# Designing a minibinder against a DUF5655 domain

The binder covers a stretch of β-strand and the nearby loops of a DUF5655 domain-containing protein from Candidatus Marsarchaeota group 1. This surface mixes hydrophobic side chains, charges and exposed backbone. All structures and binding effects here come from computation and await experimental testing.

Target sequence: MSVVFDRLPEEKKKLVSQIRAAIMELDKDILEQVRPHRIVYSKGFAMRDFAELVLERGKVVLRTLSRNYTKTIEIRSAEDIEKALQEAKSALLFV

Starting binder, a helical protein of 88 residues: SALRDYNFTARQLALLLRFLRQAARRMGGREYERAARAVERALLEAGGEVPAEGEEVTDEEMYEMVKEQGMSTRQFMRMVEELIRENA

Here is the predicted structure of the unmutated complex.
């Protein structure tokens, strides 16, 4: 239960929990760091983020960073989680 | 202390110190700096030499050290978080 997502409706909180668990299942060396305004993901010990979960204007958004390229995916449903995971997998290739 | 549970050697403490200093530089956090100072004290108590301030650490060095300790990456980072909390 992260501070940044505590005030969301239960349906959106469930989506956040689902995408968080799914990201962590992608690789055993993925690290999750909960910050006041976002949840960030890195791999290994380089402390370089490849993805982050953030609230933008009440919307749950996954951002991925791939060689200075950023993609933004709004998480509205379980279908969006699958799309977000594909982008996170792609971003992992460049960490 | 979070360090007590793991029996780090002086070499491993030096590596951990390099890691925490590097994290402080990259993340811009005073919590990493405070944790680094705690590790420096432990390193000196273990009779080790303190590495140069800007000495970097590679992912490979960190994976090797964590493997030597029988830890997962996540277990190691949980220990780091505890160390940060202890020195907040």
């Amino acid at each position: 239960m992260s501070v940044v997502f505590d005030r969301l409706p239960e349906e959106k909180k469930k989506l956040v929990s689902q995408i968080r668990a799914a990201i962590m299942e992608l690789d055993k060396d993925i690290l999750e760091q909960v910050r006041p305004h976002r949840i960030v993901y890195s791999k290994g010990f380089a402390m370089r983020d490849f993805a982050e979960l953030v609230l933008e204007r009440g919307k749950v958004v996954l951002r991925t960073l791939s060689r200075n390229y950023t993609k933004t995916i709004e998480i509205r449903s379980a279908e969006d989680i699958e799309k977000a995971l594909q982008e996170a997998k792609s971003a992992l290739l460049f960490v | 202390s979070a360090l007590r549970d793991y029996n780090f050697t002086a070499r491993q403490l030096a590596l951990l110190l390099r890691f925490l200093r590097q994290a402080a530089r990259r993340m811009g956090g005073r919590e990493y700096e405070r944790a680094a100072r705690a590790v420096e004290r432990a390193l000196l108590e273990a009779g080790g030499e303190v590495p140069a301030e800007g000495e970097e650490v590679t992912d490979e060095e960190m994976y090797e050290m964590v493997k030597e300790q029988g830890m997962s990456t996540r277990q190691f980072m949980r220990m780091v978080e505890e160390l940060i909390r202890e020195n907040a």

Every swap is made in the binder, and each variant is compared with the baseline, the best design up to that point.

## Helix 4 against the strand and loops

Swapping E to N at position 81 ranks lower. The glutamate only grazes target E32, and the asparagine only grazes target Q33. Neither forms a hydrogen bond here, and these faint contacts do little to explain the drop.

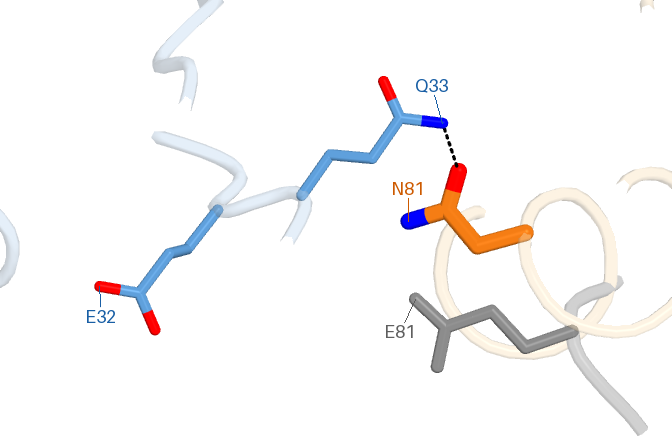
E to N at position 81 near target E32 and Q33, with the old side chain gray, the new one orange and target residues blue. Throughout, dashed lines are the polar contacts of just the one model drawn; the text counts only contacts that most of the models share.

With F to W at position 76, the modelled interface deteriorates sharply. The phenylalanine rests against target F45, whereas the tryptophan variant cannot be placed reliably on the target. The larger double ring probably does not fit.

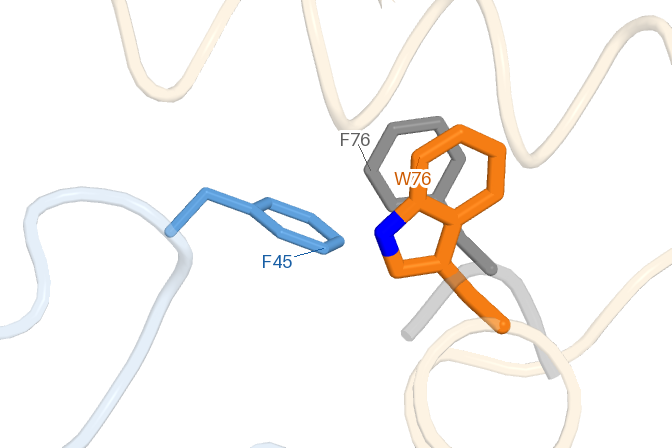
F to W at position 76, with target F45.

Changing M to N at position 77 also ranks far lower. Methionine lies against target L31 and M47; with asparagine, no dependable binding mode emerges. A short polar amide is likely a poor substitute for a flexible, greasy chain between hydrophobic partners. The starting design remains the baseline.

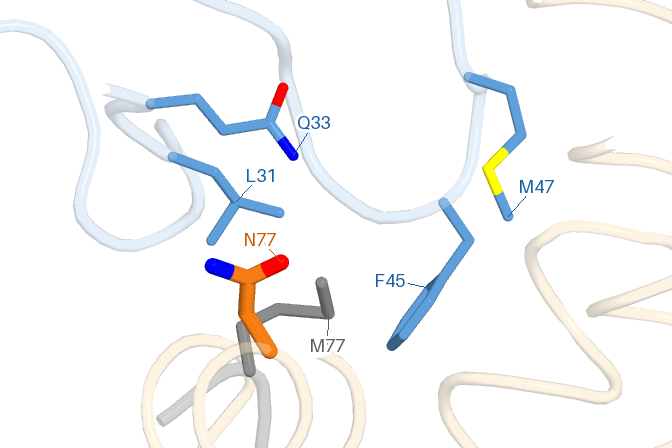
M to N at position 77, with target L31, Q33, F45 and M47.

## Helices 1 to 3 around target F45 and M47

The next variant combines L to V at position 15, M to R at position 27 and I to M at position 84, and is expected to enhance affinity. Positions 15 and 84 make no lasting target contact before or after. Binder R27 keeps methionine's contact with target M47, and adds a hydrogen bond to that residue's backbone and a salt bridge to target D49, despite sitting near the positive target R35.

Arginine's long stem and charged tip plausibly suit this mixed site, but its contribution is not isolated. All three swaps enter the baseline.

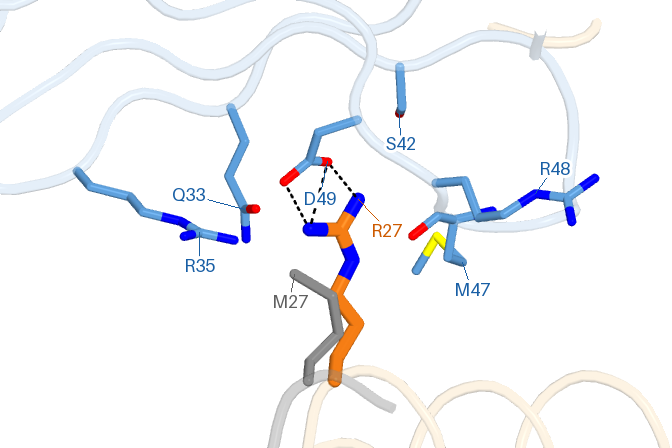
M to R at position 27, with target Q33, R35, M47 and D49.

Replacing V with N at position 66, in helix 3, is expected to reduce affinity. Valine sits against target F45, which asparagine hardly reaches, and binder M77 loses touch with the same ring. This suggests that the ring prefers nonpolar neighbours.

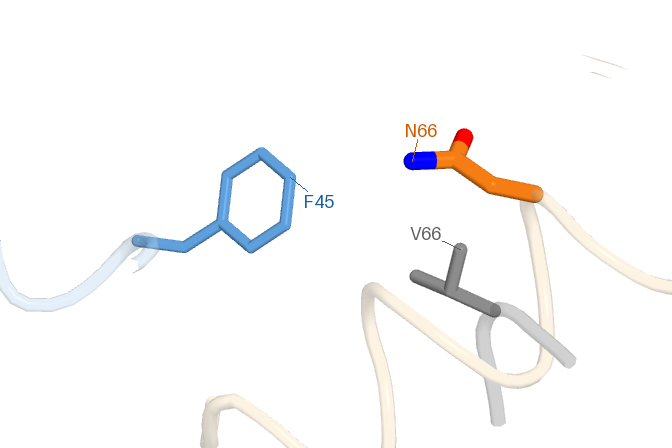
V to N at position 66, with target F45.

Y to K at position 32, in helix 2, leaves the ranking essentially unchanged. Tyrosine's contact with target M47 disappears, and lysine finds no regular partner. Binder A23 and R26 take up contact with M47, perhaps compensating, although hydrogen bonds to the target A46 backbone are lost. The baseline keeps tyrosine.

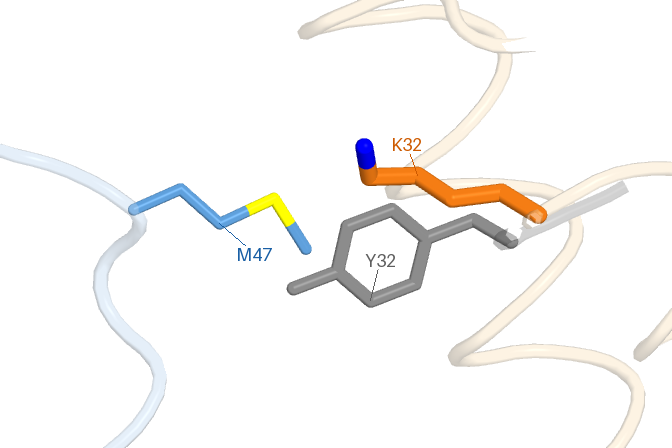
Y to K at position 32, with target M47.

## Aromatic and charged positions in helices 1 and 4

F to Y at position 76 ranks far lower. Both rings lie against target F45, and the only contact lost is between binder T73 and target D29, so the contacts leave the size of the drop unexplained. Together with the tryptophan result, it suggests a site intolerant of extra bulk or polarity.

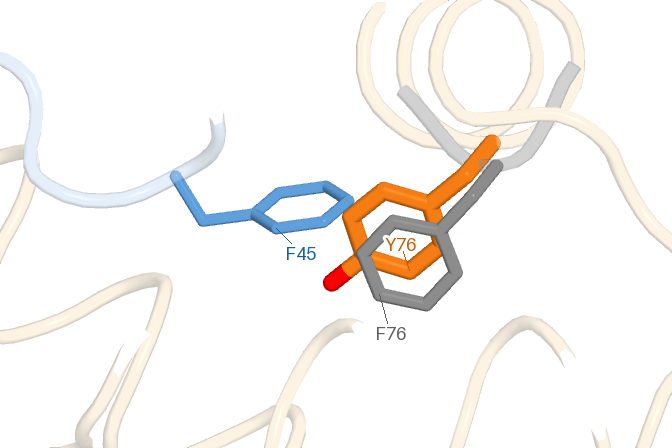
F to Y at position 76, with target F45.

Under R to Y at position 26, R to E at position 27 and R to E at position 74, the modelled interface deteriorates. Binder Y26 lacks arginine's hydrogen bond to the target A46 backbone. Binder E27 pairs with target R35, but gives up M47 and faces the negative D49.

Binder R74 had hydrogen-bonded to the backbone of target M24, D27, K28 and I30. Glutamate cannot donate such bonds and makes no sustained contact. Any of these losses could contribute, and the arginines stay.

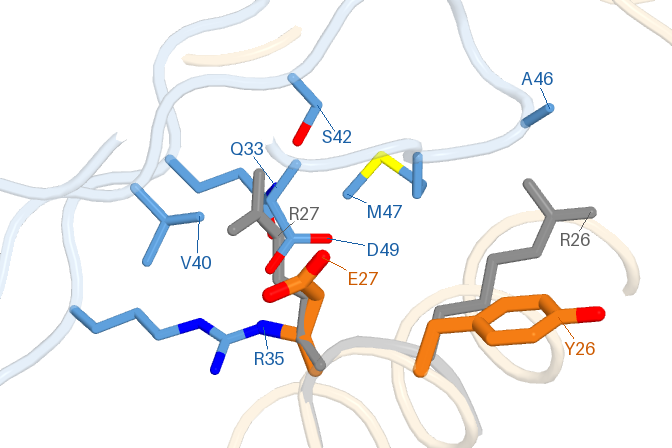
R to E at position 27 and R to Y at position 26, with the old binder laid onto the new pose near target R35, A46, M47 and D49.

## Along the face of helix 4

E to N at position 81, now made on the baseline carrying V15, R27 and M84, ranks higher. Glutamate has no persistent contact here. Asparagine hydrogen-bonds to the backbone of target E32 and V34 and nestles against Q33 and V34. Its amide can both donate and accept, a good match for an exposed strand edge. Binder G28 and E31 also engage target R35.

The same swap ranked lower in the starting design, so its value depends on context; the intervening swaps may let the binder sit differently. N81 is carried forward.

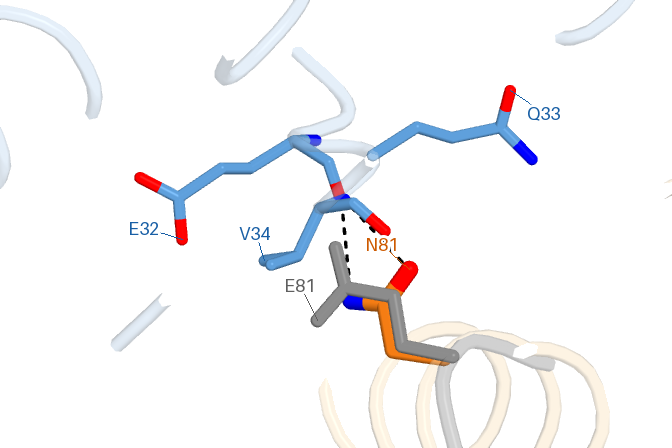
E to N at position 81, with the old binder laid onto the new pose beside target E32, Q33 and V34.

The modelled interface improves with T to P at position 73. In this baseline threonine merely brushes target L31 and F45, while proline settles against F45. Binder V66 regains that ring, and binder R74 recovers hydrogen bonds to the backbone of target D27 and K28. Proline often suits the start of a helix, and its rigid, nonpolar ring may steady this end of helix 4. It joins the baseline.

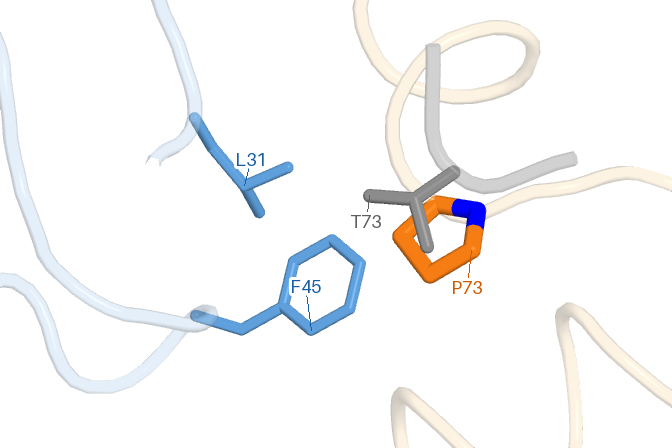
T to P at position 73, with target L31 and F45.

## The strand around target Q33 and R35

Together, G to Q at position 28, G to Q at position 29 and N to F at position 81 are expected to reduce affinity greatly. In the binder's loop, Q29 gains a hydrogen bond to target R35, but the bond from the G28 backbone disappears, as does binder E31's salt bridge. Phenylalanine touches target Q33 yet cannot reproduce asparagine's hydrogen bonds. Lost glycine flexibility and lost strand pairing may both matter.

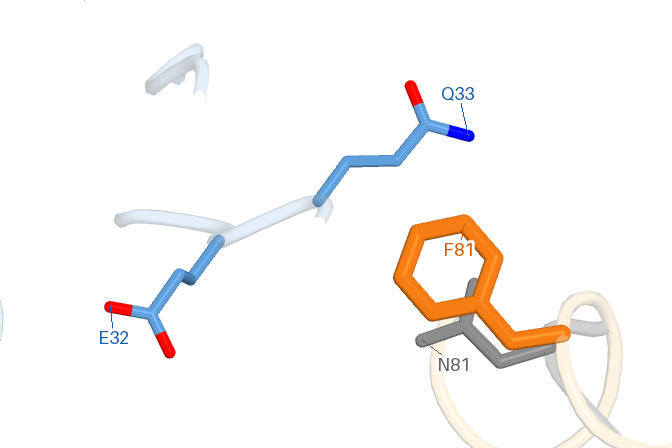
N to F at position 81, with the old binder laid onto the new pose near target E32 and Q33.

Y to E at position 32 ranks lower. Tyrosine now lies against target Q33 and R35; glutamate instead forms a hydrogen bond to Q33 and a salt bridge to R35. Meanwhile, binder G28 loses its bond to R35, and binder N81 its bond to Q33. The new polar contacts seem to compete with existing ones, so tyrosine stays.

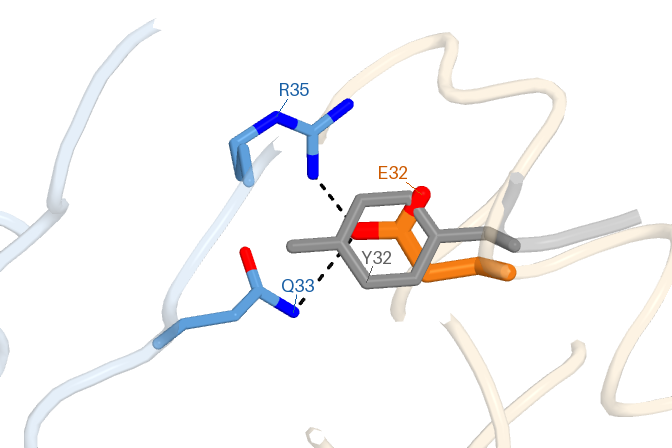
Y to E at position 32, with target Q33 and R35.

## Helix 4 and its neighbouring helices

A variant with Y to L at position 63, N to L at position 81 and R to I at position 85 ranks far lower. Its placement is too uncertain to assign contacts. In the baseline, binder Y63 covers target G44 and F45, N81 bonds to the strand, and R85 has no stable partner. Leucine offers neither an aromatic face nor side-chain hydrogen bonds, though the effects cannot be separated.

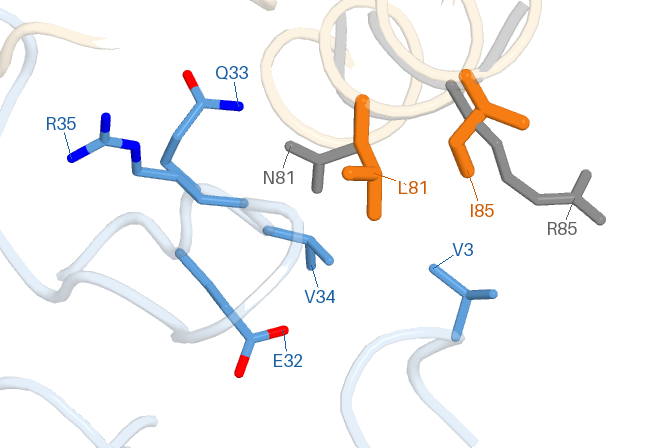
N to L at position 81 and R to I at position 85, laid onto the earlier design's pose near target E32, Q33, V34 and R35.

R to D at position 26, E to I at position 31 and M to D at position 77 make the modelled interface deteriorate severely. Again no trustworthy arrangement is found. The swaps remove side chains that bond to the target A46 backbone, pair with target R35, and contact target L31, Q33 and F45, respectively. Burying aspartate at 77 is probably costly, consistent with the asparagine result there, but it need not be the only cause.

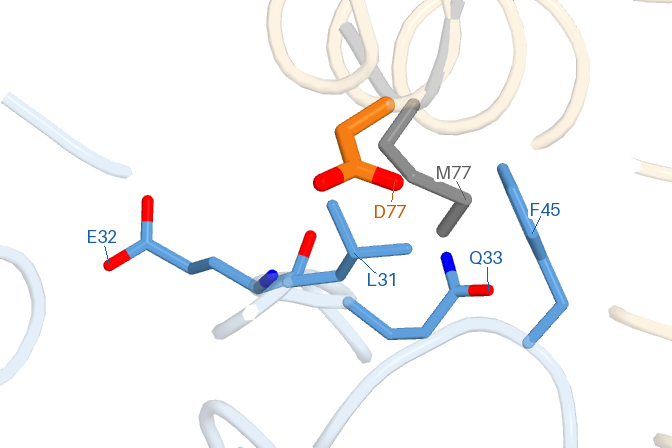
M to D at position 77, laid onto the earlier design's pose near target L31, Q33 and F45.

On its own, R to D at position 74 is expected to reduce affinity. Arginine's bonds to the backbone of target M24, D27, K28 and I30 give way to glancing contact with M24 and I30, and binder V66 and P73 slip off target F45. As with glutamate earlier, an acid is presumably ill suited to backbone carbonyls that need donors.

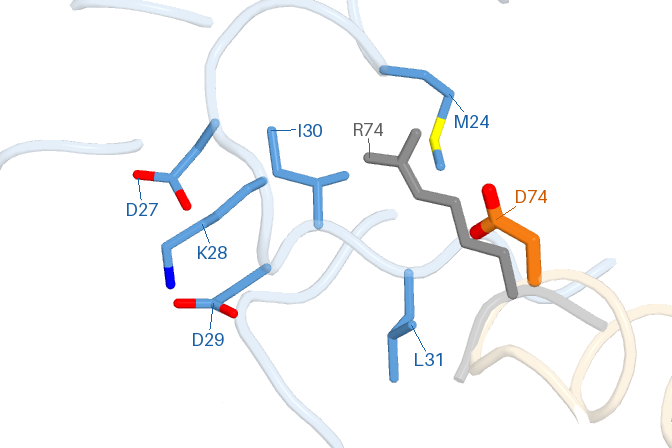
R to D at position 74, with target M24, D27, K28 and I30.

Combining R to K at position 18, R to M at position 27 and N to E at position 81 ranks much lower. Position 18 stays clear of the target. Binder M27 contacts target V40 and M47 and bonds to R35 through its backbone, but the salt bridge to target D49 is gone. Binder E81 keeps a bond to the target V34 backbone while losing those to E32 and Q33. Both reversals plausibly contribute.

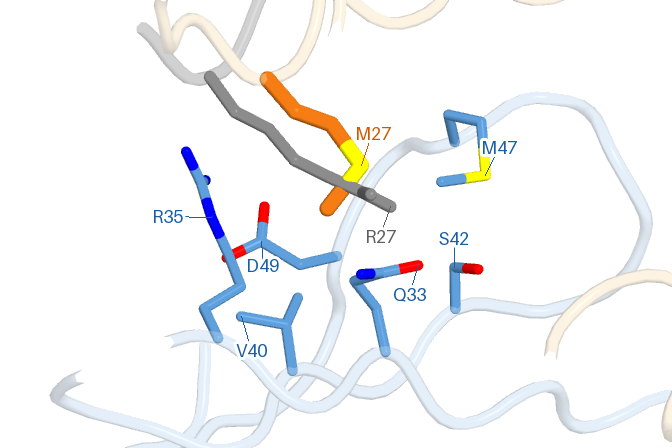
R to M at position 27, with target R35, V40, M47 and D49.

## What this target wants

The best design carries V15, R27, P73, N81 and M84. It ranks far higher than the start, and its interface is predicted with confidence.

Final sequence: SALRDYNFTARQLAVLLRFLRQAARRRGGREYERAARAVERALLEAGGEVPAEGEEVTDEEMYEMVKEQGMSPRQFMRMVNELMRENA

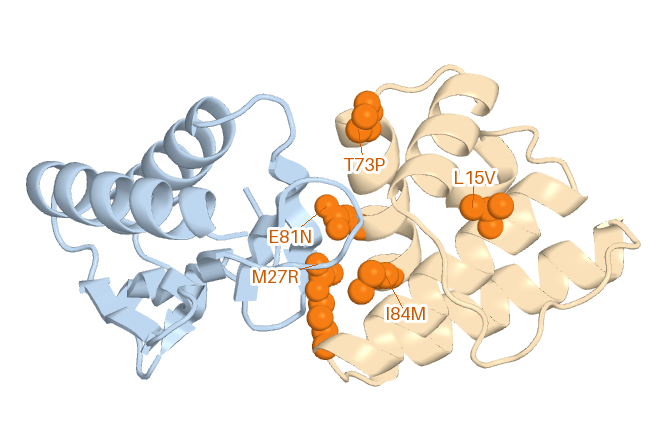
The final complex, with the target pale blue, the binder pale orange and side chains that differ from the start as orange spheres.

The predictions favor a close hydrophobic enclosure of target F45, supplied by binder F19, M62, Y63, V66, P73, F76 and M77. Position 76 does best as phenylalanine, without enlargement or a hydroxyl, and positions 66 and 77 do best when nonpolar.

Around this core, they favor side chains that satisfy exposed target backbone: arginine at binder position 74 for the M24 to I30 stretch, and, in this setting, asparagine at 81 for the E32 to V34 strand. Arginines at binder positions 26 and 27 address target A46, M47 and D49, while binder G28 and E31 meet target R35, although these were changed only in combination. The swaps to avoid are those that put acids at 74, bring polar groups into the core, or add a salt bridge at the expense of existing hydrogen bonds.